Engineer: The surface this nanobody covers is a patch of helices and an adjoining loop on an RPN2_C domain-containing protein from Rhabditida.

The target sequence is: MRDCLYQDDAVTGEAAGLAMGLVMVGGMQTEAYQEMVQYVCDTQHDKIQRGLRTGIALLAYGQQEEAEKLIAPLLEHKSNSVLRSTAVCMLAMAYAGSGKADVVRRLLAKVAADPNQDVKRFAVIAIGFVLSKLVYFQ

The starting nanobody, our first baseline, is: QVQLVESGGGLVQPGGSLRLSCAASRSIFEIYPVGWYRQAPGKERESVASHVPPFLNLYADSVKGRFTISRDNAKNTVYLQMNSLKPEDTAVYYCTTDDDDDPELSWGQGTQVTVSS

Modelled complex:
Amino acid sequence: MRDCLYQDDAVTGEAAGLAMGLVMVGGMQTEAYQEMVQYVCDTQHDKIQRGLRTGIALLAYGQQEEAEKLIAPLLEHKSNSVLRSTAVCMLAMAYAGSGKADVVRRLLAKVAADPNQDVKRFAVIAIGFVLSKLVYFQ
Amino acid sequence: QVQLVESGGGLVQPGGSLRLSCAASRSIFEIYPVGWYRQAPGKERESVASHVPPFLNLYADSVKGRFTISRDNAKNTVYLQMNSLKPEDTAVYYCTTDDDDDPELSWGQGTQVTVSS
């Protein structure tokens, strides 16, 4: 799976990035995280970047506050919007279904103020993930 | 605001090593990213390496395997260990917490690295 990422083939790389994330869902392996973040910043292919961003976000799935040490510095990275958008996706996964108002407020701040349109777009989607918990309502 | 001071530059032969330091006036590196940048004469400033707390180190393709970031929290300092230096690594090296097109406001003096035989 790692070898497919290194081939830098857009279609194969996107699938491999997503597959690595799915295999390691909710796992915080330092080596995998480091490698995936390095590649999401380096790649020239939009599809590979999408797959890696999703894969990195899945590493944080369900971790909530435990993931905040990783998320917070990425979320506020001034010069690199790829890192900020990745952090937004990590918030979505870490707090998926949690409904936590403080997380929604942080995401709304990105929607309102981040200079990068992709970060804003991902922040809107992330609010949906945080609020997506199905509670049996009438 | 926080002052960042670069040091440790010098003249070395190709294949040599240098260790650059980025010293902060207060403790920030446990919380905030720090980036290493360089600018060769007549070229645009480029990112070399970035430290993102708590443990993430990112490198440009041109320096991977040769440069290593480390952090000393007690000294409020981040280091850039530069090994296997090449003439194309010759530049003024800067550290900062932001990428800014106007270095006069956000950039220190930098530290000169010259790789020449």

Analyst: Every structure and outcome here is a computed prediction, untested by experiment. Numbering is sequential along each chain, and substitutions are always in the binder.

Engineer: In CDR2, Pro53 rests on target Pro73, Pro54 on target Leu70, and Tyr59's backbone hydrogen-bonds to target Gln38. Would Pro53→Phe, Pro54→Met and Tyr59→Asn together mature affinity?

Analyst: No, predicted affinity erodes sharply, and no reliable pose emerges. Losing both prolines may slacken the loop, but no single substitution can be blamed.

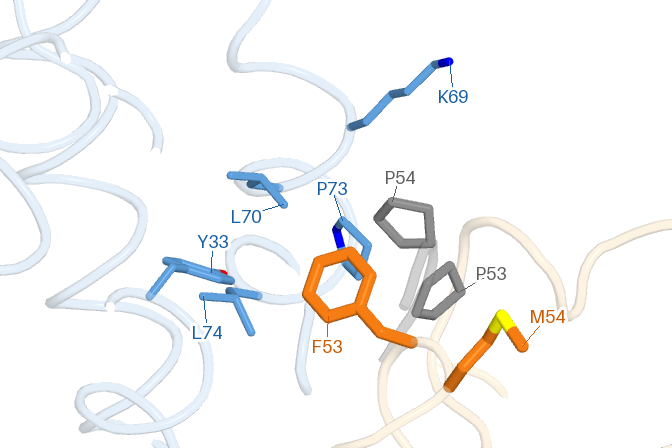
Pro53→Phe and Pro54→Met near target Leu70 and Pro73, with old side chains gray, new ones orange and target residues blue. These views use one predicted model apiece and draw its polar contacts as dashes; the discussion ignores those that don't recur across predictions.

Engineer: Binder Phe55 lies against target Thr30, Tyr33 and Leu70. How does Phe55→Gln stack up against the baseline?

Analyst: Far behind in predicted binding, with no dependable placement. Polar glutamine probably cannot replace an aromatic ring on this largely hydrophobic patch.

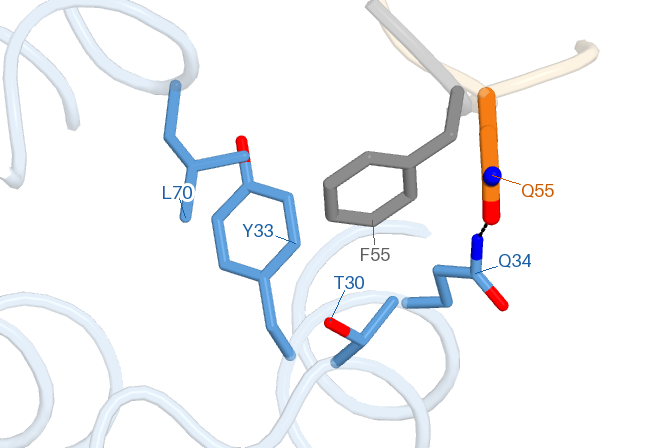
Phe55→Gln beside target Thr30, Tyr33 and Leu70.

Engineer: Binder Leu56 contacts target Tyr33, Gln34 and Val37. Is Leu56→His likely to gain or lose affinity?

Analyst: It is predicted to lose a great deal. The pose becomes uncertain, perhaps because a flat, polar ring suits this spot less than branched, oily leucine.

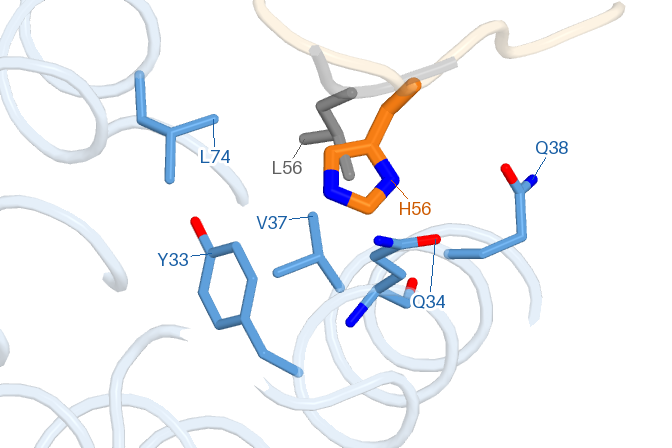
Leu56→His beside target Tyr33, Gln34 and Val37.

Engineer: Binder Ser50 grazes target His77, while Leu58 meets target Val37, Gln38 and Leu83. Evaluate Ser50→Thr with Leu58→Tyr: better binder, worse or equivalent?

Analyst: A much worse binder in the model, without a settled pose. Both side chains grow, so crowding is plausible, though this mutant cannot separate them.

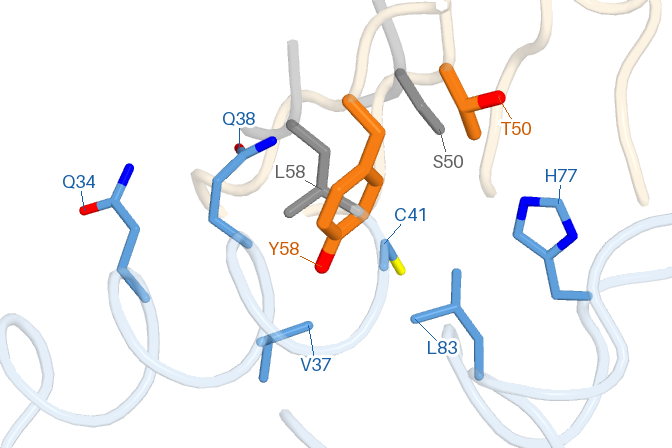
Ser50→Thr and Leu58→Tyr with target Val37, Gln38, His77 and Leu83.

Engineer: Binder Val52 sits on target Pro73 and Leu74. Would pairing Val52→Ile with Leu58→Arg, at the position facing target Val37, loosen the grip?

Analyst: Yes, the predicted grip loosens greatly, leaving no trustworthy pose. Arginine's charge may be unwelcome among hydrophobic neighbours, but its effect is not isolated.

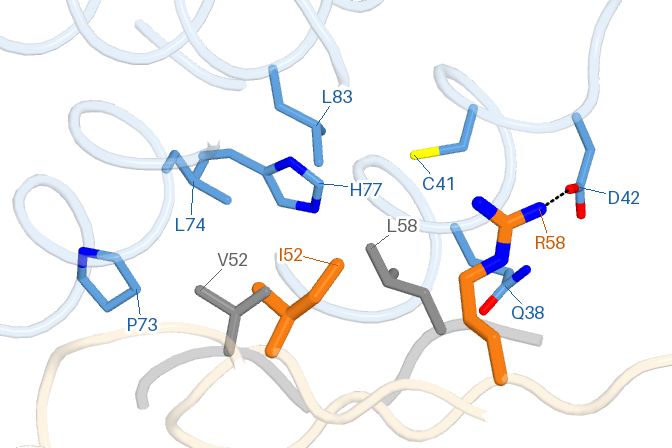
Val52→Ile and Leu58→Arg with target Gln38, Pro73, Leu74 and Leu83.

Engineer: Would Leu58→Tyr alone, replacing the leucine against target Val37, Gln38 and Leu83, disrupt binding?

Analyst: Yes, modelled binding is severely disrupted and the placement is unclear. Tyrosine does this without Ser50→Thr, probably through its bulk.

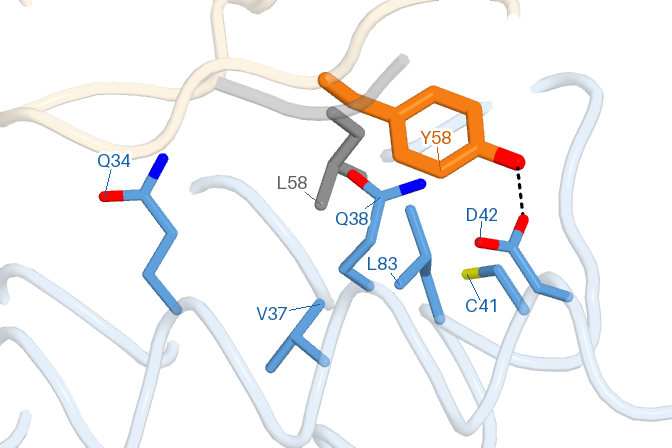
Leu58→Tyr beside target Val37, Gln38 and Leu83.

Engineer: Would Val52→Gln, where valine meets target Pro73 and Leu74, count as affinity-maturing?

Analyst: No, computed affinity falls steeply, with no convincing pose. Those nonpolar side chains presumably offer an amide nothing to replace its hydrogen bonds with water.

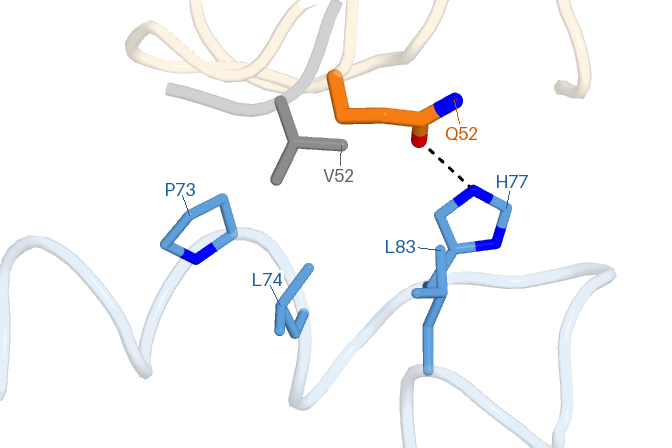
Val52→Gln beside target Pro73 and Leu74.

Engineer: In CDR1, Pro33 leans on target Pro73 and His77. Where does Pro33→Phe stand against the baseline?

Analyst: Behind it in predicted binding, and its position on the target is unresolved. A compact, rigid proline may fit where a large ring cannot.

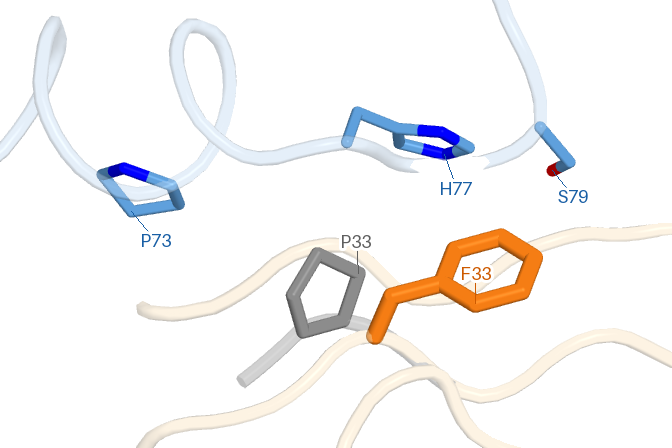
Pro33→Phe beside target Pro73, His77 and Ser79.

Engineer: Assess Pro33→His, at that same contact with target Pro73 and His77. Gain or loss?

Analyst: A loss of affinity is expected, again without a reliable pose. A more polar ring also falls short, suggesting that proline's shape matters.

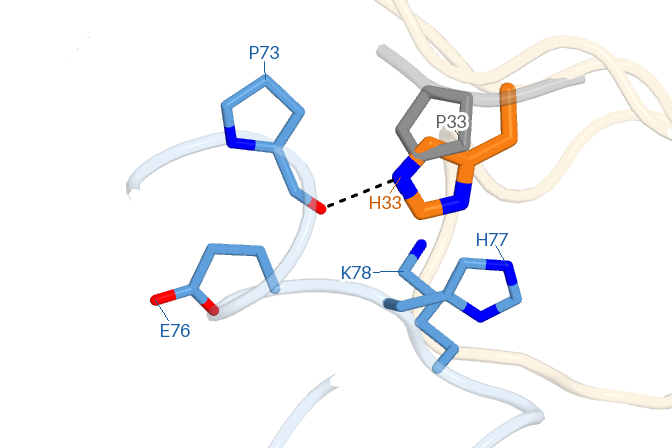
Pro33→His beside target Pro73, Glu76 and His77.

Engineer: Binder Leu58 and Tyr59 both reach target Gln38, through packing and a backbone bond respectively. Is Leu58→Val with Tyr59→Leu better, worse or equivalent?

Analyst: A worse binder by prediction, with uncertain placement. Valine may be too short to fill leucine's space, although Tyr59→Leu could contribute.

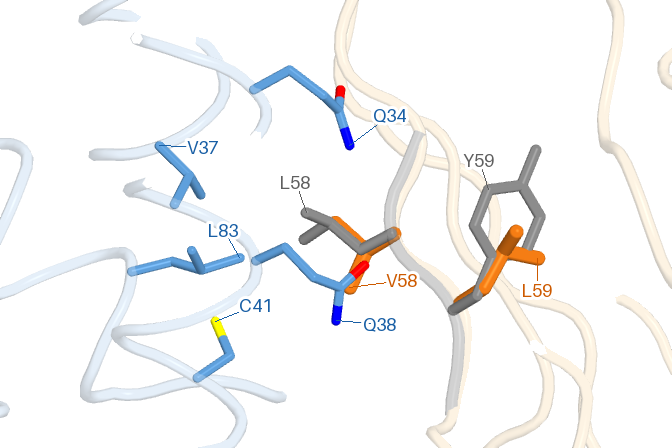
Leu58→Val and Tyr59→Leu, laid onto the baseline pose, near target Val37, Gln38 and Leu83.

Engineer: Would Leu56→Phe, at the contact with target Tyr33, Gln34 and Val37, cost the binder its grip?

Analyst: Yes, the modelled grip is far looser, and no clear pose remains. With histidine also disfavored, the site seems to need leucine's shape as well as its hydrophobicity.

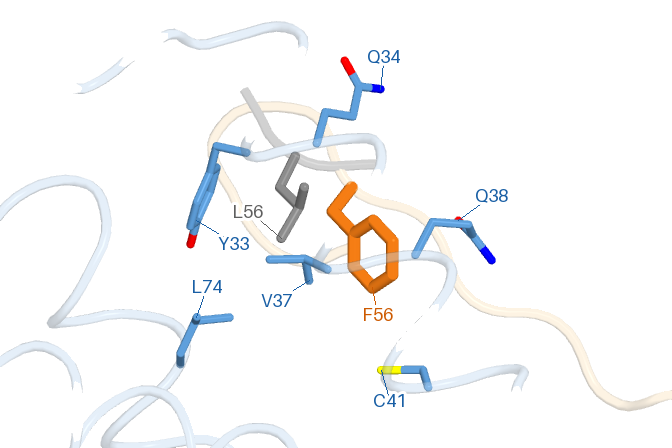
Leu56→Phe beside target Tyr33, Gln34 and Val37.

Engineer: In CDR3, Asp102 has no consistent target contact. Would Asp102→Thr disrupt binding?

Analyst: No, it enhances predicted binding and becomes the baseline. Thr102's backbone hydrogen-bonds to target Lys78, while binder Pro53 loses its contact with target Pro73. Removing a charge from this very acidic loop may let it settle against the target.

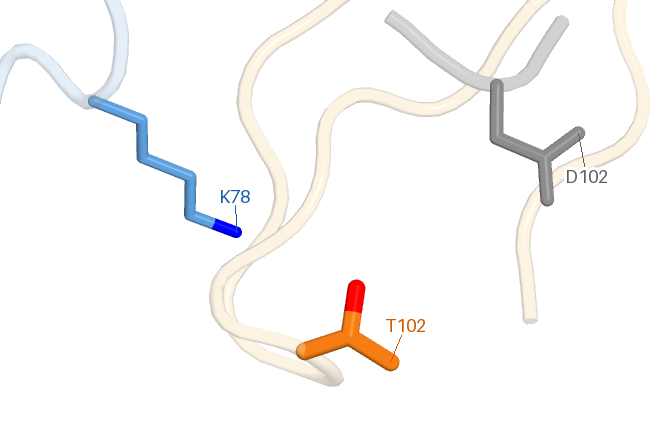
Asp102→Thr near target Lys78, with the old binder laid onto the new pose.

Engineer: Now binder Pro33 touches target His77, Leu56 meets target Tyr33, Gln34 and Val37, and Leu58 meets target Val37 and Gln38. Would Pro33→Arg, Leu56→Pro and Leu58→Ser mature affinity?

Analyst: No, predicted affinity erodes heavily, with no credible pose. Stripping away so much nonpolar packing is the likely cause, though the individual shares are unknown.

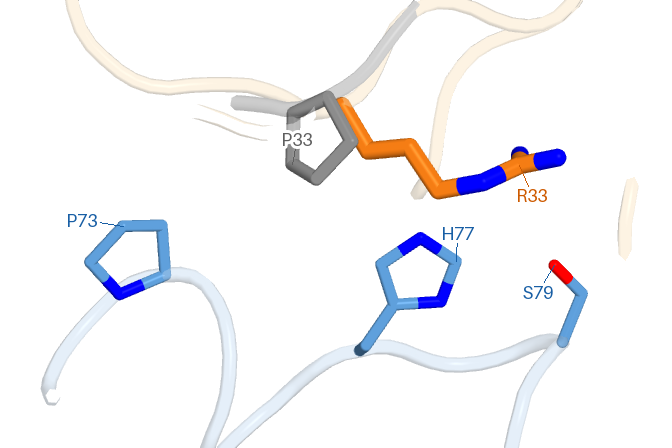
Pro33→Arg, laid onto the baseline pose, near target Pro73, His77 and Ser79.

Engineer: Binder Asn57 hydrogen-bonds through its backbone to target Gln34. How does Asn57→Val compare with the baseline?

Analyst: Roughly level in predicted binding, so it is not adopted. The bond persists, presumably because it needs no particular side chain, and binder Pro53 regains contact with target Pro73.

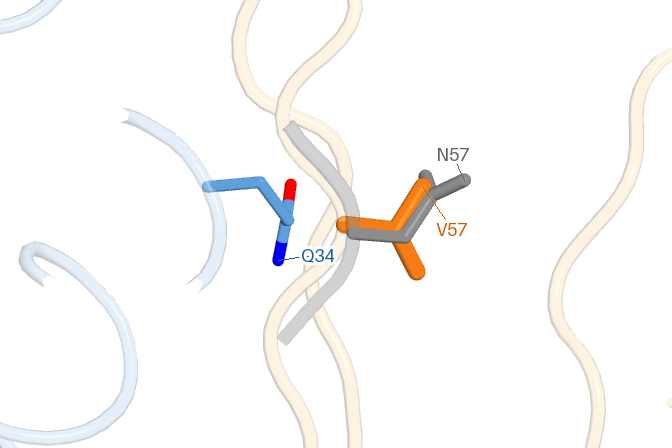
Asn57→Val beside target Gln34.

Engineer: CDR1's Phe29 makes no lasting contact, while the backbones of binder Asn57 and Tyr59 bond to target Gln34 and Gln38. Would Phe29→Ser, Asn57→Val and Tyr59→Gln together gain or lose affinity?

Analyst: A gain is predicted, and all three join the baseline. Both backbone bonds remain and Ser29 still lacks a steady partner, so the contacts do not explain it. Asn57→Val was neutral alone, which points to the other substitutions or the combination.

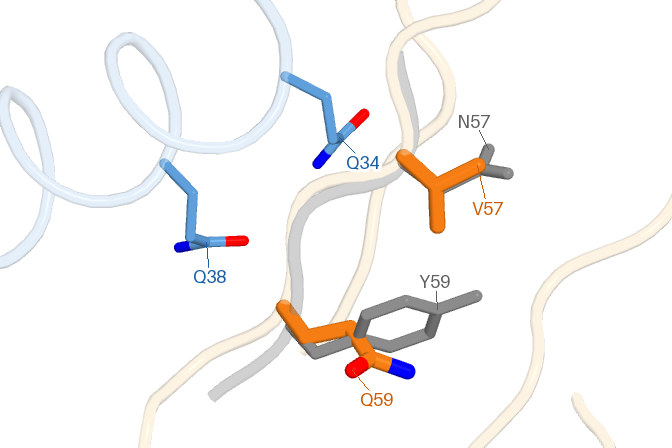
Asn57→Val and Tyr59→Gln beside target Gln34 and Gln38.

Engineer: In CDR3, Thr102 bonds to target Lys78, Pro103 brushes it, and Leu105 lies against target Lys78 and Ser79. Evaluate Thr102→Trp, Pro103→Phe and Leu105→Met: better, worse or equivalent?

Analyst: A far worse binder in the model, with no secure pose. Large aromatics and the loss of proline may together distort the loop.

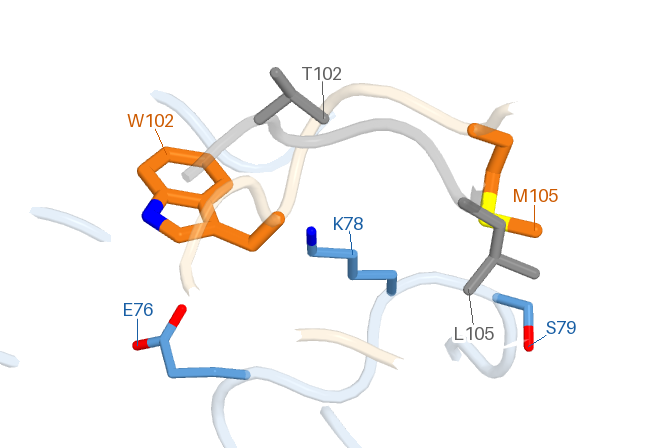
Thr102→Trp and Leu105→Met, laid onto the baseline pose, near target Lys78 and Ser79.

Engineer: Binder Val52 now rests only on target Pro73, and Glu104 skims target Lys78. Would Val52→Ile with Glu104→Gly loosen the grip?

Analyst: No, the predicted grip tightens, and both are carried forward. Ile52 reaches target Pro73, Leu74 and His77, while Gly104 still only skims target Lys78. Isoleucine may fill the space better, and glycine may ease repulsion within CDR3, but neither is isolated. This also suggests that arginine was the trouble in the earlier Val52→Ile mutant.

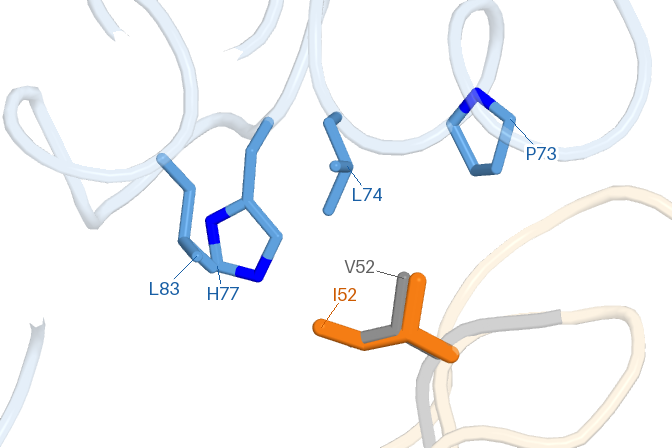
Val52→Ile beside target Pro73, Leu74 and His77.

Engineer: Binder Val57 bonds to target Gln34, Asp101 grazes target Lys78, and Thr102 bonds to that lysine. Would Val57→Tyr, Asp101→Ile and Thr102→Asp disrupt binding?

Analyst: Yes, predicted binding suffers badly, so the baseline stands. The backbone bonds and the glancing touch all survive, leaving the drop unexplained by contacts. Restoring Asp102 reverses an earlier favorable substitution and may contribute.

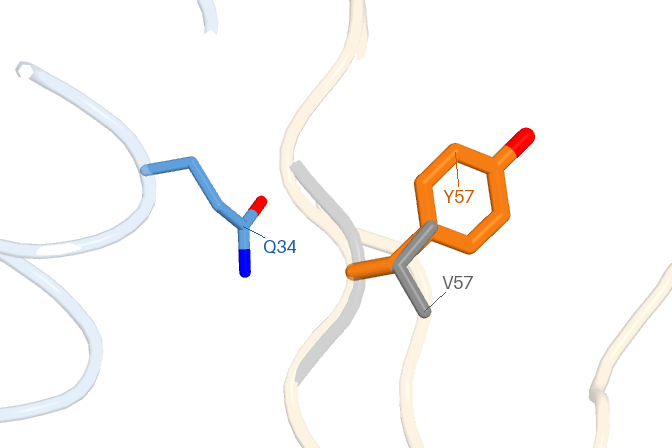
Val57→Tyr beside target Gln34.

Engineer: Which design comes out best overall?

Analyst: The one carrying Phe29→Ser, Val52→Ile, Asn57→Val, Tyr59→Gln, Asp102→Thr and Glu104→Gly. It is predicted to bind far better than the start, with a confidently modelled interface.

Its sequence is: QVQLVESGGGLVQPGGSLRLSCAASRSISEIYPVGWYRQAPGKERESVASHIPPFLVLQADSVKGRFTISRDNAKNTVYLQMNSLKPEDTAVYYCTTDDDDTPGLSWGQGTQVTVSS

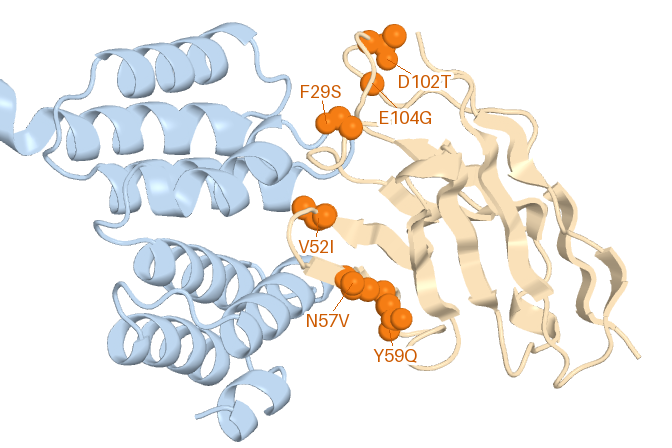
The final complex, with the target pale blue, the binder pale orange and side chains that differ from the start as orange spheres.

Engineer: So what does this target want from a binder?

Analyst: On the helices, the predictions favor closely fitted nonpolar side chains. Aromatic Phe55 covers target Thr30, Tyr33 and Leu70, while binder Leu56 and Leu58 share target Val37. Binder Ile52 and compact Pro33 meet target Pro73 and His77, and binder Pro54 rests on target Leu70. Binder positions 57 and 59 bond through their backbones and tolerate some change.

At the target loop, they favor a polar CDR3 with somewhat less negative charge than at the start. Binder Asp98, Asp100 and Thr102 hydrogen-bond to target Lys78, with Asp100 adding a salt bridge, so those acids look worth keeping. Binder Leu105 packs alongside, and framework Tyr37 bonds to target Ser79.

They disfavor glutamine at binder positions 52 and 55, aromatic rings at 33, 56 and 58, and aspartate at 102. Replacing the CDR2 prolines or loading CDR3 with aromatics also looks risky, though that evidence comes only from combined substitutions.